# Seventeen-Helix Grip? Reading a Nanobody Interface Swap by Swap*(Please discard the title line above, which was a mistake. The document starts here.)*

# Reading a Nanobody Interface, Swap by Swap

## The starting design and how it sits

The target was a putative TPR domain-containing protein from Roseibium, and the sequence used may be only one domain of it. TPR proteins are built from repeated pairs of helices and often serve as docking surfaces for other proteins. The binder was a nanobody of 118 residues. Both chains are numbered sequentially from their first residue, so the numbers follow no antibody scheme.

Every structure and every binding outcome described here came from computation; nothing was tested at the bench.

Target sequence: MAEKLAEENEVFVSEGAVASTPLTEEDCRALKSLAAYQLRYGETDEAIALLLVNRRLWPEDMDTLRLLAQALLKTGHTDAAETILDELDDLDPRAAKSDKPLLLRSVVLLRRMKMTEARKAFLQYLNRRRSKGGMHAR

Starting binder sequence: EVQLVESGGGLVQPGGSLRLSCAASDYFFLIPEMGWYRQAPGKGREFVAAITLFGETNYADSVKGRFTISRDNSKNTVYLQMNSLRAEDTAVYYCAAEDLDFDDYDYWGQGTQVTVSS

The two are predicted to dock like this:
Amino acid sequence: MAEKLAEENEVFVSEGAVASTPLTEEDCRALKSLAAYQLRYGETDEAIALLLVNRRLWPEDMDTLRLLAQALLKTGHTDAAETILDELDDLDPRAAKSDKPLLLRSVVLLRRMKMTEARKAFLQYLNRRRSKGGMHAR
Amino acid sequence: EVQLVESGGGLVQPGGSLRLSCAASDYFFLIPEMGWYRQAPGKGREFVAAITLFGETNYADSVKGRFTISRDNSKNTVYLQMNSLRAEDTAVYYCAAEDLDFDDYDYWGQGTQVTVSS
């Protein structure tokens, strides 16, 4: 489902830009917030649908790509998630090395049975997370 | 929303053993870190043990050598083997888990009572 939706979204974008939409940067933020809410409290497939719309309309929005990769991993779509993470790397390599994308990449690597690389990425994630506090006292 | 369900608590004599389990319901992806906390009557919640997706463990000094945490990633289930139990281990034990991308949020179970008394 999610891979098919992603492929259909890419085909739609290649056939023509979504011209003259009334949507603004405020709308982009609102759709991301709703998708994040669905991802946490609702249906992950609905989050994916919202994020695919955002990706088509704002293809370089880093938060949209990160949330989409997270949602795809939660539903077991590892190939699609890896594609999105690669897109993130290409758009902004520094953002790709922040804690959240590192965690998502480590899960992709684990599912691909690349244990050494997965563990390395995961340890980098843990190091960056520690600066935020957050997790239980250790 | 992920829900954590603890089991395995109960009443045991000093020196005895218990095995706690915690399963993530309605969830099929790998949880990066899961762990156990406990809260004794009149005290704050304290860290007991945690285990990462890759099997790295961390223990509170008070339980090191007596408790062993392990995890089954295929079931998103974590276990706490508690040996050589002492009266001071009496508490409600809570399972906790980290989501993939919510750096300010942890999921918590409802807790399971462990009572160590003669």
């Amino acid at each position: 489902m999610a891979e098919k939706l992603a492929e259909e979204n890419e085909v739609f974008v290649s056939e023509g830009a979504v011209a003259s939409t009334p949507l603004t940067e405020e709308d982009c933020r609102a759709l991301k917030s709703l998708a994040a809410y669905q991802l946490r409290y609702g249906e992950t497939d609905e989050a994916i649908a919202l994020l695919l719309v955002n990706r088509r309309l704002w293809p370089e929005d880093m938060d949209t790509l990160r949330l989409l990769a997270q949602a795809l991993l939660k539903t077991g779509h590892t190939d699609a998630a890896e594609t999105i993470l690669d897109e993130l790397d290409d758009l902004d390599p520094r953002a790709a090395k922040s804690d959240k994308p590192l965690l998502l990449r480590s899960v992709v690597l684990l599912r691909r049975m690349k244990m050494t690389e997965a563990r390395k990425a995961f340890l980098q994630y843990l190091n960056r997370r520690r600066s935020k506090g957050g997790m239980h006292a250790r | 929303e992920v829900q954590l369900v603890e089991s395995g608590g109960g009443l045991v004599q000093p020196g005895g053993s218990l095995r706690l389990s915690c399963a993530a319901s309605d969830y099929f992806f790998l949880i990066p870190e899961m762990g156990w906390y406990r809260q004794a009557p009149g005290k704050g919640r304290e860290f007991v043990a945690a285990i990462t997706l890759f099997g790295e463990t961390n223990y509170a000094d008070s339980v090191k050598g007596r408790f062993t945490i392990s995890r089954d990633n295929s079931k998103n289930t974590v276990y706490l083997q508690m040996n050589s139990l002492r009266a001071e281990d009496t508490a409600v034990y809570y399972c906790a888990a980290e989501d993939l991308d919510f750096d300010d949020y942890d999921y918590w179970g409802q807790g399971t009572q462990v009572t160590v008394s003669s």

In the modelled complex, all three binder loops touched the target. From CDR1, Pro32 rested against target Leu103 and Phe122, while Glu33 formed a salt bridge with target Arg129. From CDR2, Phe54 sat among target Leu110, Met115, Ala118, Arg119 and Phe122, and Glu56 paired with target Arg119. From CDR3, Glu98 bridged to target Arg129 and hydrogen-bonded to target Tyr125, Leu100 met target Leu103 and Leu104, and Phe102 and Tyr105 lay against target Arg40. Binder Asp103 was in a mixed setting, paired with target Lys132 but close to the like charge of target Asp99.

This design was the first baseline. Each step below was compared with the baseline of the moment, which changed only when a swap beat it.

## Step 1: D106Y

The swap D106Y, in CDR3, scored above the baseline and was carried forward. Asp106 had made only slight contact with target Met135. Tyr106 lay against both Met135 and Arg138 of the target, and binder Pro32 and Phe47 gained contacts with target Tyr125 and Met135. A likely reason is that a large aromatic ring covers more of this surface than a short acid can.

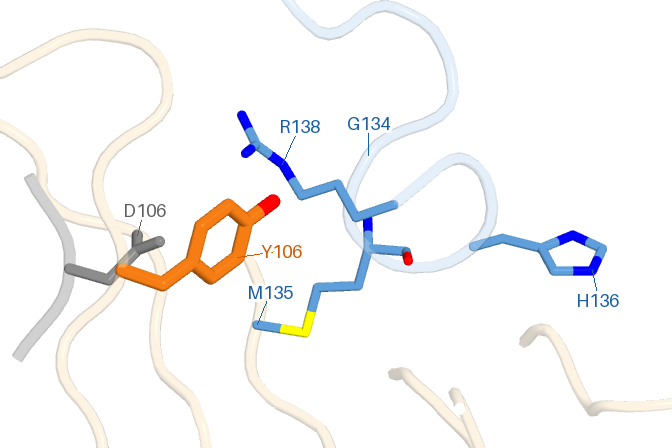
D106Y beside target Met135 and Arg138, with the old side chain in gray, the new one in orange and the target's residues in blue. Only one of the repeated predictions is pictured each time, with dashes for its possible hydrogen bonds; the description keeps to bonds found in a majority of the models.

## Step 2: D99N and Y107I

Two CDR3 swaps, D99N and Y107I, were made together, and the model saw no real difference in binding. The baseline stayed. Asp99 had formed a salt bridge with target Arg40, and Tyr107 had hydrogen-bonded to the same residue; neither replacement kept a steady contact. Binder Phe102 also left Arg40. The contacts alone would suggest a loss, so this result may mean that the grip on Arg40 contributed little.

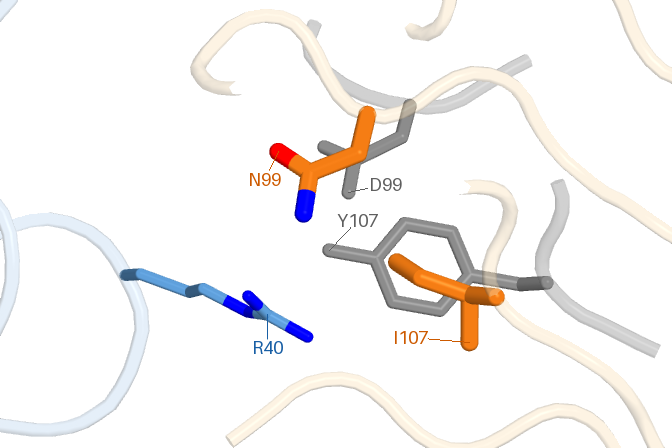
D99N and Y107I near target Arg40.

## Step 3: L30V and P32L

This pair changed two CDR1 residues, L30V and P32L. It was far less likely to bind, by the model, and was dropped. In the baseline, Leu30 touched target Val107, and Pro32 nestled against target Leu103, Phe122 and Tyr125. The new complex had no trustworthy placement, so its contacts cannot be read. Both replacements are still greasy, so lost hydrophobic character is a poor explanation. Losing proline's rigidity may have mattered, but the two swaps were not separated.

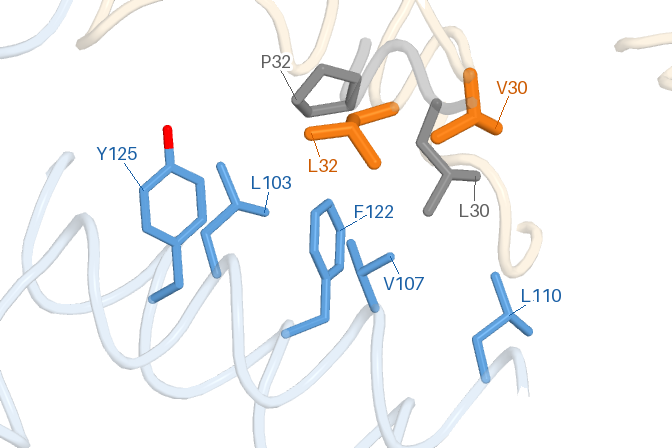
L30V and P32L near target Leu103, Val107, Leu110, Phe122 and Tyr125.

## Step 4: G35P and L53T

G35P in CDR1 was combined with L53T in CDR2, and the pair was predicted to weaken binding severely. The baseline stayed. Gly35 had sat near target Met135 with little contact, while Leu53 had covered target Leu110 and Phe122. Again the model gave no reliable pose. Threonine is smaller and more polar than leucine, and proline restricts the backbone; either could have done the harm.

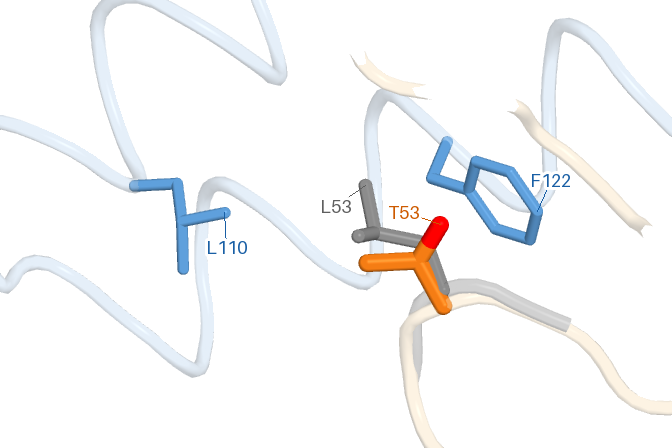
L53T near target Leu110 and Phe122.

## Step 5: A50F and A97W

Here two small alanines became large aromatics: A50F in CDR2 and A97W in CDR3. The result scored far below the baseline and was set aside. Ala50 had touched target Met135, but Phe50 met target His136 instead, and Trp97 found no steady partner. Binder Glu33 lost its contacts with Met135, and Pro32 lost target Phe122. The added bulk probably crowded its neighbors, though which swap was responsible is unknown.

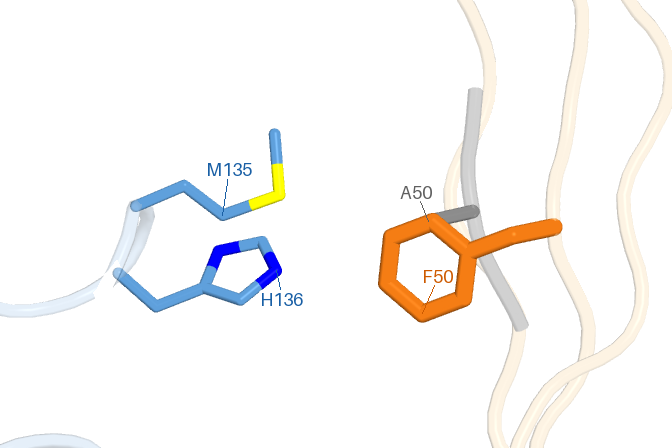
A50F near target Met135 and His136.

## Step 6: E33P and T52R

E33P in CDR1 and T52R in CDR2 were tried together, and predicted binding fell sharply, so the baseline held. Glu33 had bridged to target Arg129 and hydrogen-bonded to the backbone of target Met135; Thr52 had rested on target Phe122. No dependable pose emerged. Proline has no charge with which to replace the salt bridge, which may explain part of the loss, but the share due to T52R cannot be told.

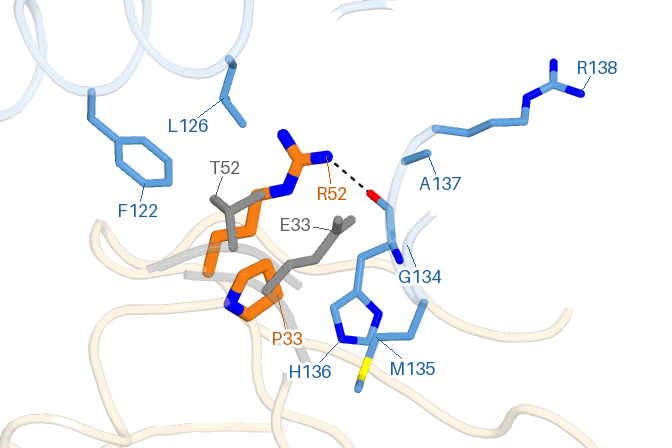
E33P and T52R near target Phe122, Leu126, Met135 and neighboring residues.

## Step 7: F29L and D103N

F29L in CDR1 and D103N in CDR3 went in as a pair. The model rated the result more likely to bind, and it became the new baseline. Leu29 settled against target Arg111, which Phe29 had scarcely met. Asp103 had bridged to target Arg130 while sitting near the like charge of target Asp99; Asn103 gave up that bridge but hydrogen-bonded to Asp99 and stayed against Arg130. Relief of the charge clash may have helped, though F29L could share the credit.

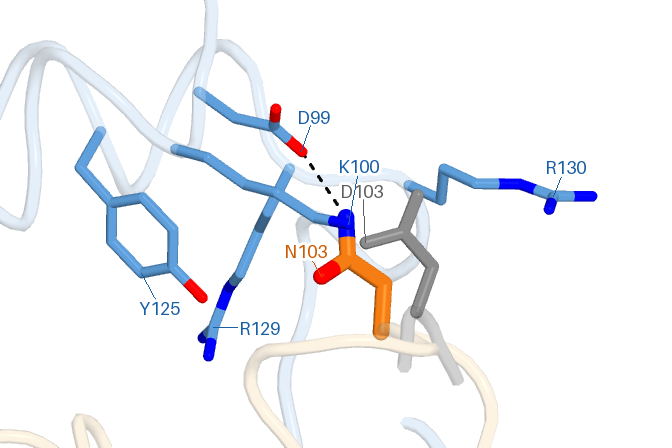
D103N near target Asp99, Arg129 and Arg130.

## Step 8: P32V and D101N

P32V in CDR1 was paired with D101N in CDR3, and the design landed far below the baseline, which was kept. Val32 held on to target Leu103 but lost Phe122 and Tyr125. Asp101 had formed a salt bridge with target Arg40, and its backbone had hydrogen-bonded to target Lys100; Asn101 kept only faint contact with Arg40 and Gln70. The whole pose also shifted. Asparagine lacks the charge for a salt bridge, but the effects of the two swaps remain tangled.

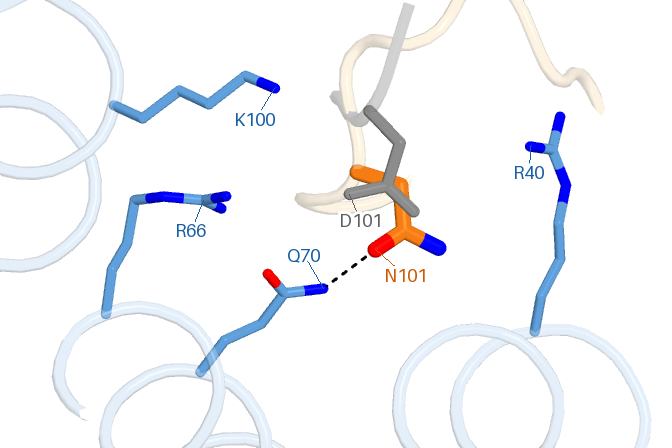
D101N near target Arg40, Arg66, Gln70 and Lys100.

## Step 9: N58D

The single CDR2 swap N58D was predicted to weaken binding greatly, and it was not kept. Asn58 had rested against target His136, whereas Asp58 formed a salt bridge with target Arg138. On its face that is a gain. Yet binder Glu33, Phe47 and Ala50 all lost contacts with target Met135. Those losses fit the drop, but the contacts do not show why they occurred.

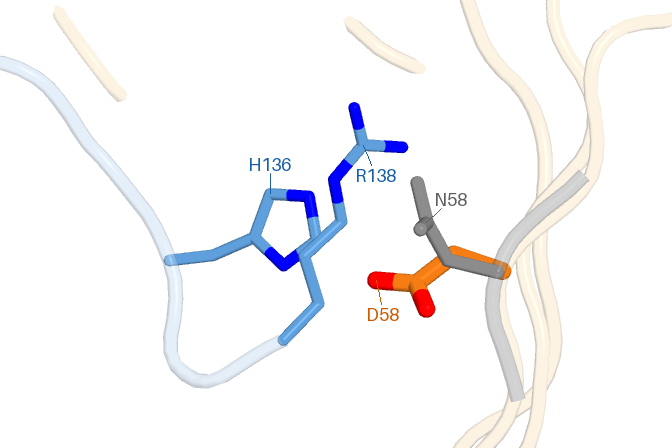
N58D near target His136 and Arg138.

## Step 10: E98L

E98L, a lone swap in CDR3, left the design far less likely to bind, by the model, and the baseline stood. Glu98 had bridged to target Arg129 and hydrogen-bonded to target Tyr125. Leu98 merely lay against Arg129. The probable reason is simple: leucine has neither the charge nor the polar group for those two interactions.

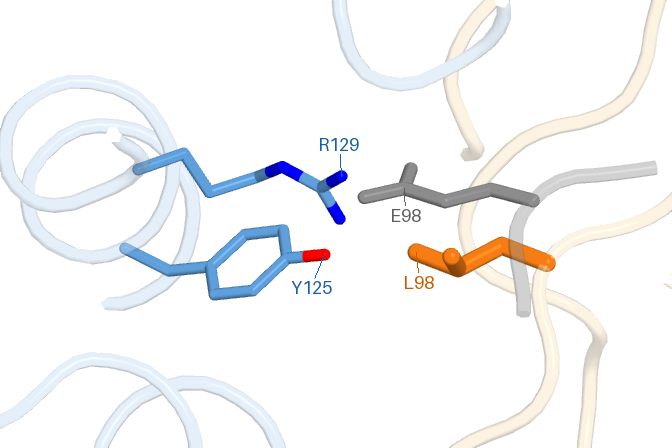
E98L near target Tyr125 and Arg129.

## Step 11: F102Y and Y106D

Two CDR3 swaps came together: F102Y, and Y106D, which restored the starting residue. The pair scored far below the baseline and was rejected. Phe102 had covered target Arg40; in a shifted pose, Tyr102 met target Arg66 and Lys100 instead. Tyr106 had contacted target Met135 and Arg138, but Asp106 only grazed Met135. Loss of the ring at 106 probably contributed, though F102Y was not tested alone.

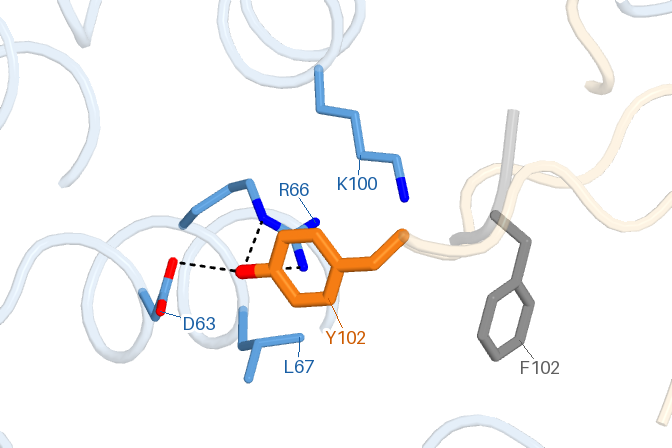
F102Y near target Arg66 and Lys100, with the old binder laid onto the new pose.

## Step 12: L53F and L100I

L53F in CDR2 joined L100I in CDR3. This pair was predicted to strengthen binding, and it became the baseline. Leu53 had touched target Phe122 alone; Phe53 reached both Leu110 and Phe122. Ile100 kept target Leu103 but let go of Gln70. Nearby, binder Leu30 gained Phe122. The larger ring at 53 plausibly covered more greasy surface, but the two swaps were never separated.

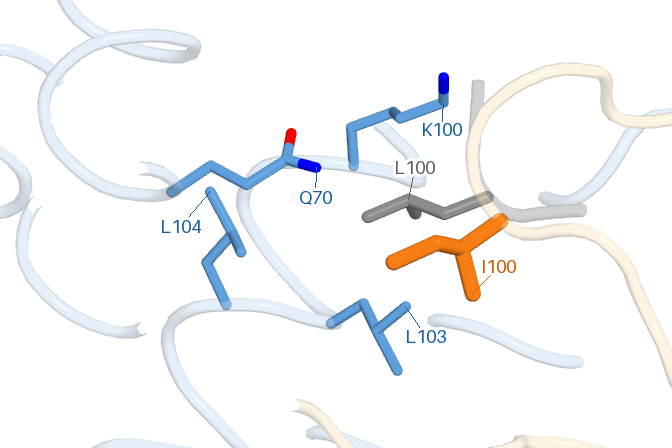
L100I near target Gln70, Lys100, Leu103 and Leu104.

## Step 13: N58D and F102K

N58D returned, now with F102K in CDR3, and the outcome was level with the baseline, which stayed. Asp58 kept target His136 and added a hydrogen bond to it. Lys102 still lay along target Arg40 despite their like charges. Glu33, Phe47 and Ala50 did not lose Met135 this time, which may be why the heavy cost seen in step 9 was absent.

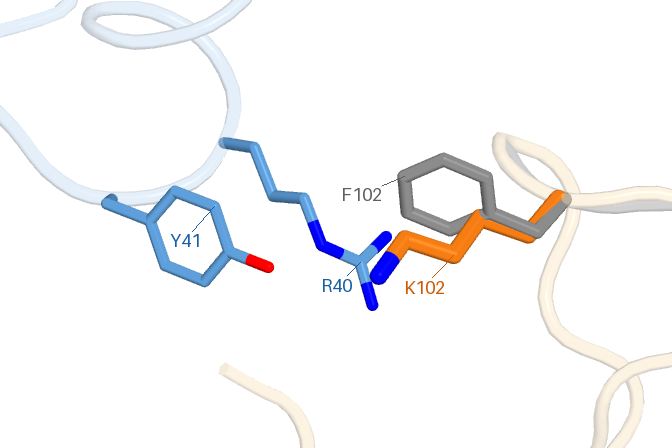
F102K near target Arg40 and Tyr41.

## Step 14: F102K

F102K was then made alone, and predicted binding was again essentially unchanged. The baseline remained. As before, Lys102 replaced Phe102 against target Arg40, with two positive charges close together. The position may simply matter little. Because F102K was neutral by itself, it was evidently not hiding a large penalty from N58D in the previous step.

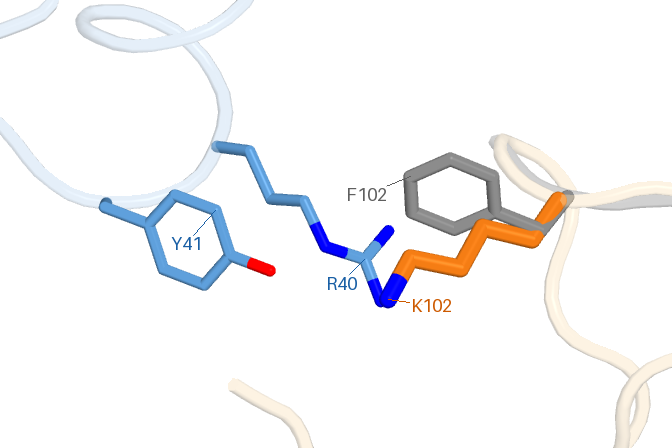
F102K, made alone, near target Arg40 and Tyr41.

## Step 15: F28V

The CDR1 swap F28V made no meaningful difference by the model, so the baseline was retained. Both Phe28 and Val28 lay against target Lys74. The backbone hydrogen bond from residue 28 to target Arg111 disappeared, as did the one from binder Phe54 to target Arg119. Keeping the Lys74 contact may have been enough to offset this.

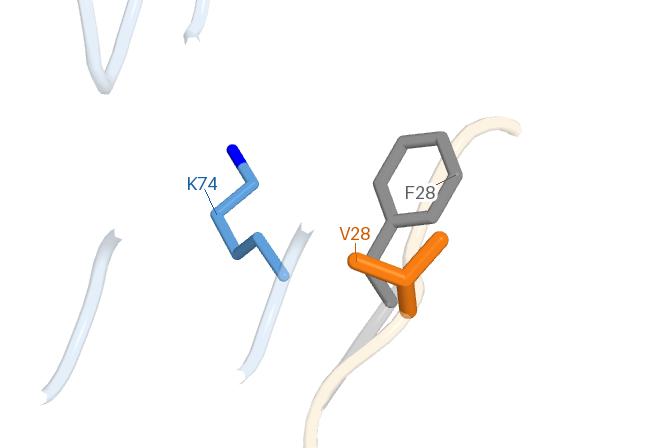
F28V near target Lys74.

## Step 16: F28D and Y106W

F28D in CDR1 and Y106W in CDR3 were combined, and the design matched the baseline without displacing it. Asp28 stayed by target Lys74 and hydrogen-bonded to target Gln70. Trp106 kept target Met135, exchanging Arg138 for Gly134. One large aromatic had replaced another, which probably explains why position 106 coped, although a gain and a loss could also have cancelled.

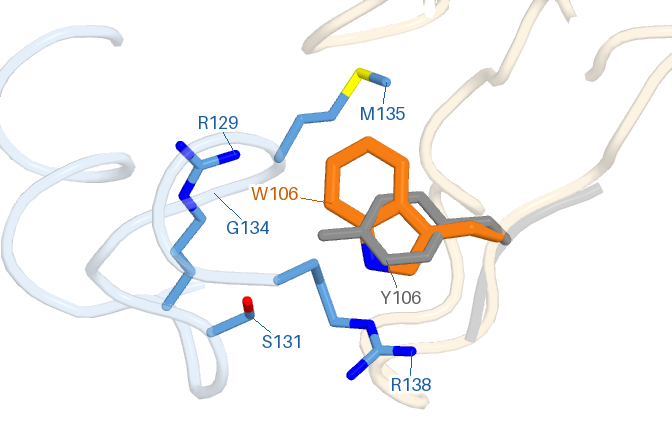
Y106W near target Gly134, Met135 and Arg138.

## Step 17: Y106T

Y106T, made alone, scored below the baseline, a plain drop rather than a collapse, and was not kept. Tyr106 had covered target Met135 and Arg138; Thr106 held no steady contact. Binder Glu33 also lost its hydrogen bond to the backbone of Met135. Threonine is probably too small to replace the ring.

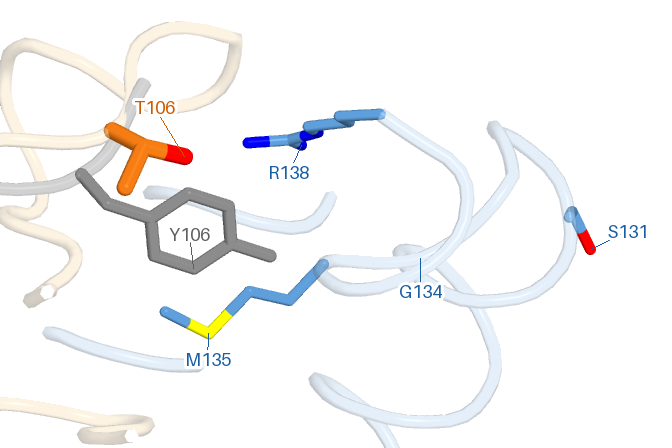
Y106T near target Met135 and Arg138.

## The final design

The best design overall was the baseline set in step 12. It carried D106Y, F29L, D103N, L53F and L100I, and it was predicted to bind far better than the starting design.

Final binder sequence: EVQLVESGGGLVQPGGSLRLSCAASDYFLLIPEMGWYRQAPGKGREFVAAITFFGETNYADSVKGRFTISRDNSKNTVYLQMNSLRAEDTAVYYCAAEDIDFNDYYYWGQGTQVTVSS

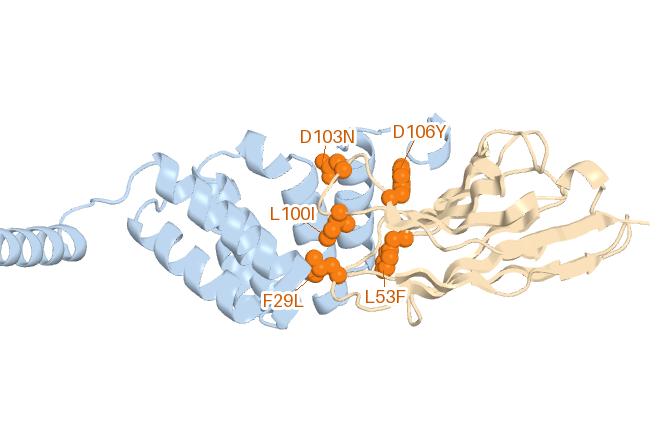
The whole final complex, with the target in pale blue, the binder in pale orange and the side chains that differ from the start as orange spheres.

## What this target wants from a binder

The predictions favor a greasy center ringed by well-placed charges. The center is target Leu103, Leu110 and Phe122, met by binder positions 30, 32, 53, 54 and 100. Phenylalanine looks promising at 53, though it was tested only alongside L100I. Proline is the safer choice at 32, since leucine and valine both came with large predicted losses, each time with a partner swap.

Near target Arg129, an acid is favored at 98, where the evidence comes from a lone swap, and probably at 33. Near target Met135, position 106 calls for a large aromatic: tyrosine did well, tryptophan held level in a pair, and threonine and aspartate did less well. At 103, asparagine may suit the neighborhood of target Asp99 better than another acid.

Some positions appear forgiving. Position 28 accepted valine, and 102 accepted lysine. The contacts of Asp99 and Tyr107 with target Arg40 could be lost without a predicted cost. Position 58 is less settled, because the same aspartate was costly on one baseline and harmless on a later one.

The predictions advise against bulky aromatics at 50 and 97, and against proline at 35, although these were tried only in pairs. The broader lesson is that a new contact is no guarantee: a swap should also leave the neighboring contacts, especially those around Met135, in place.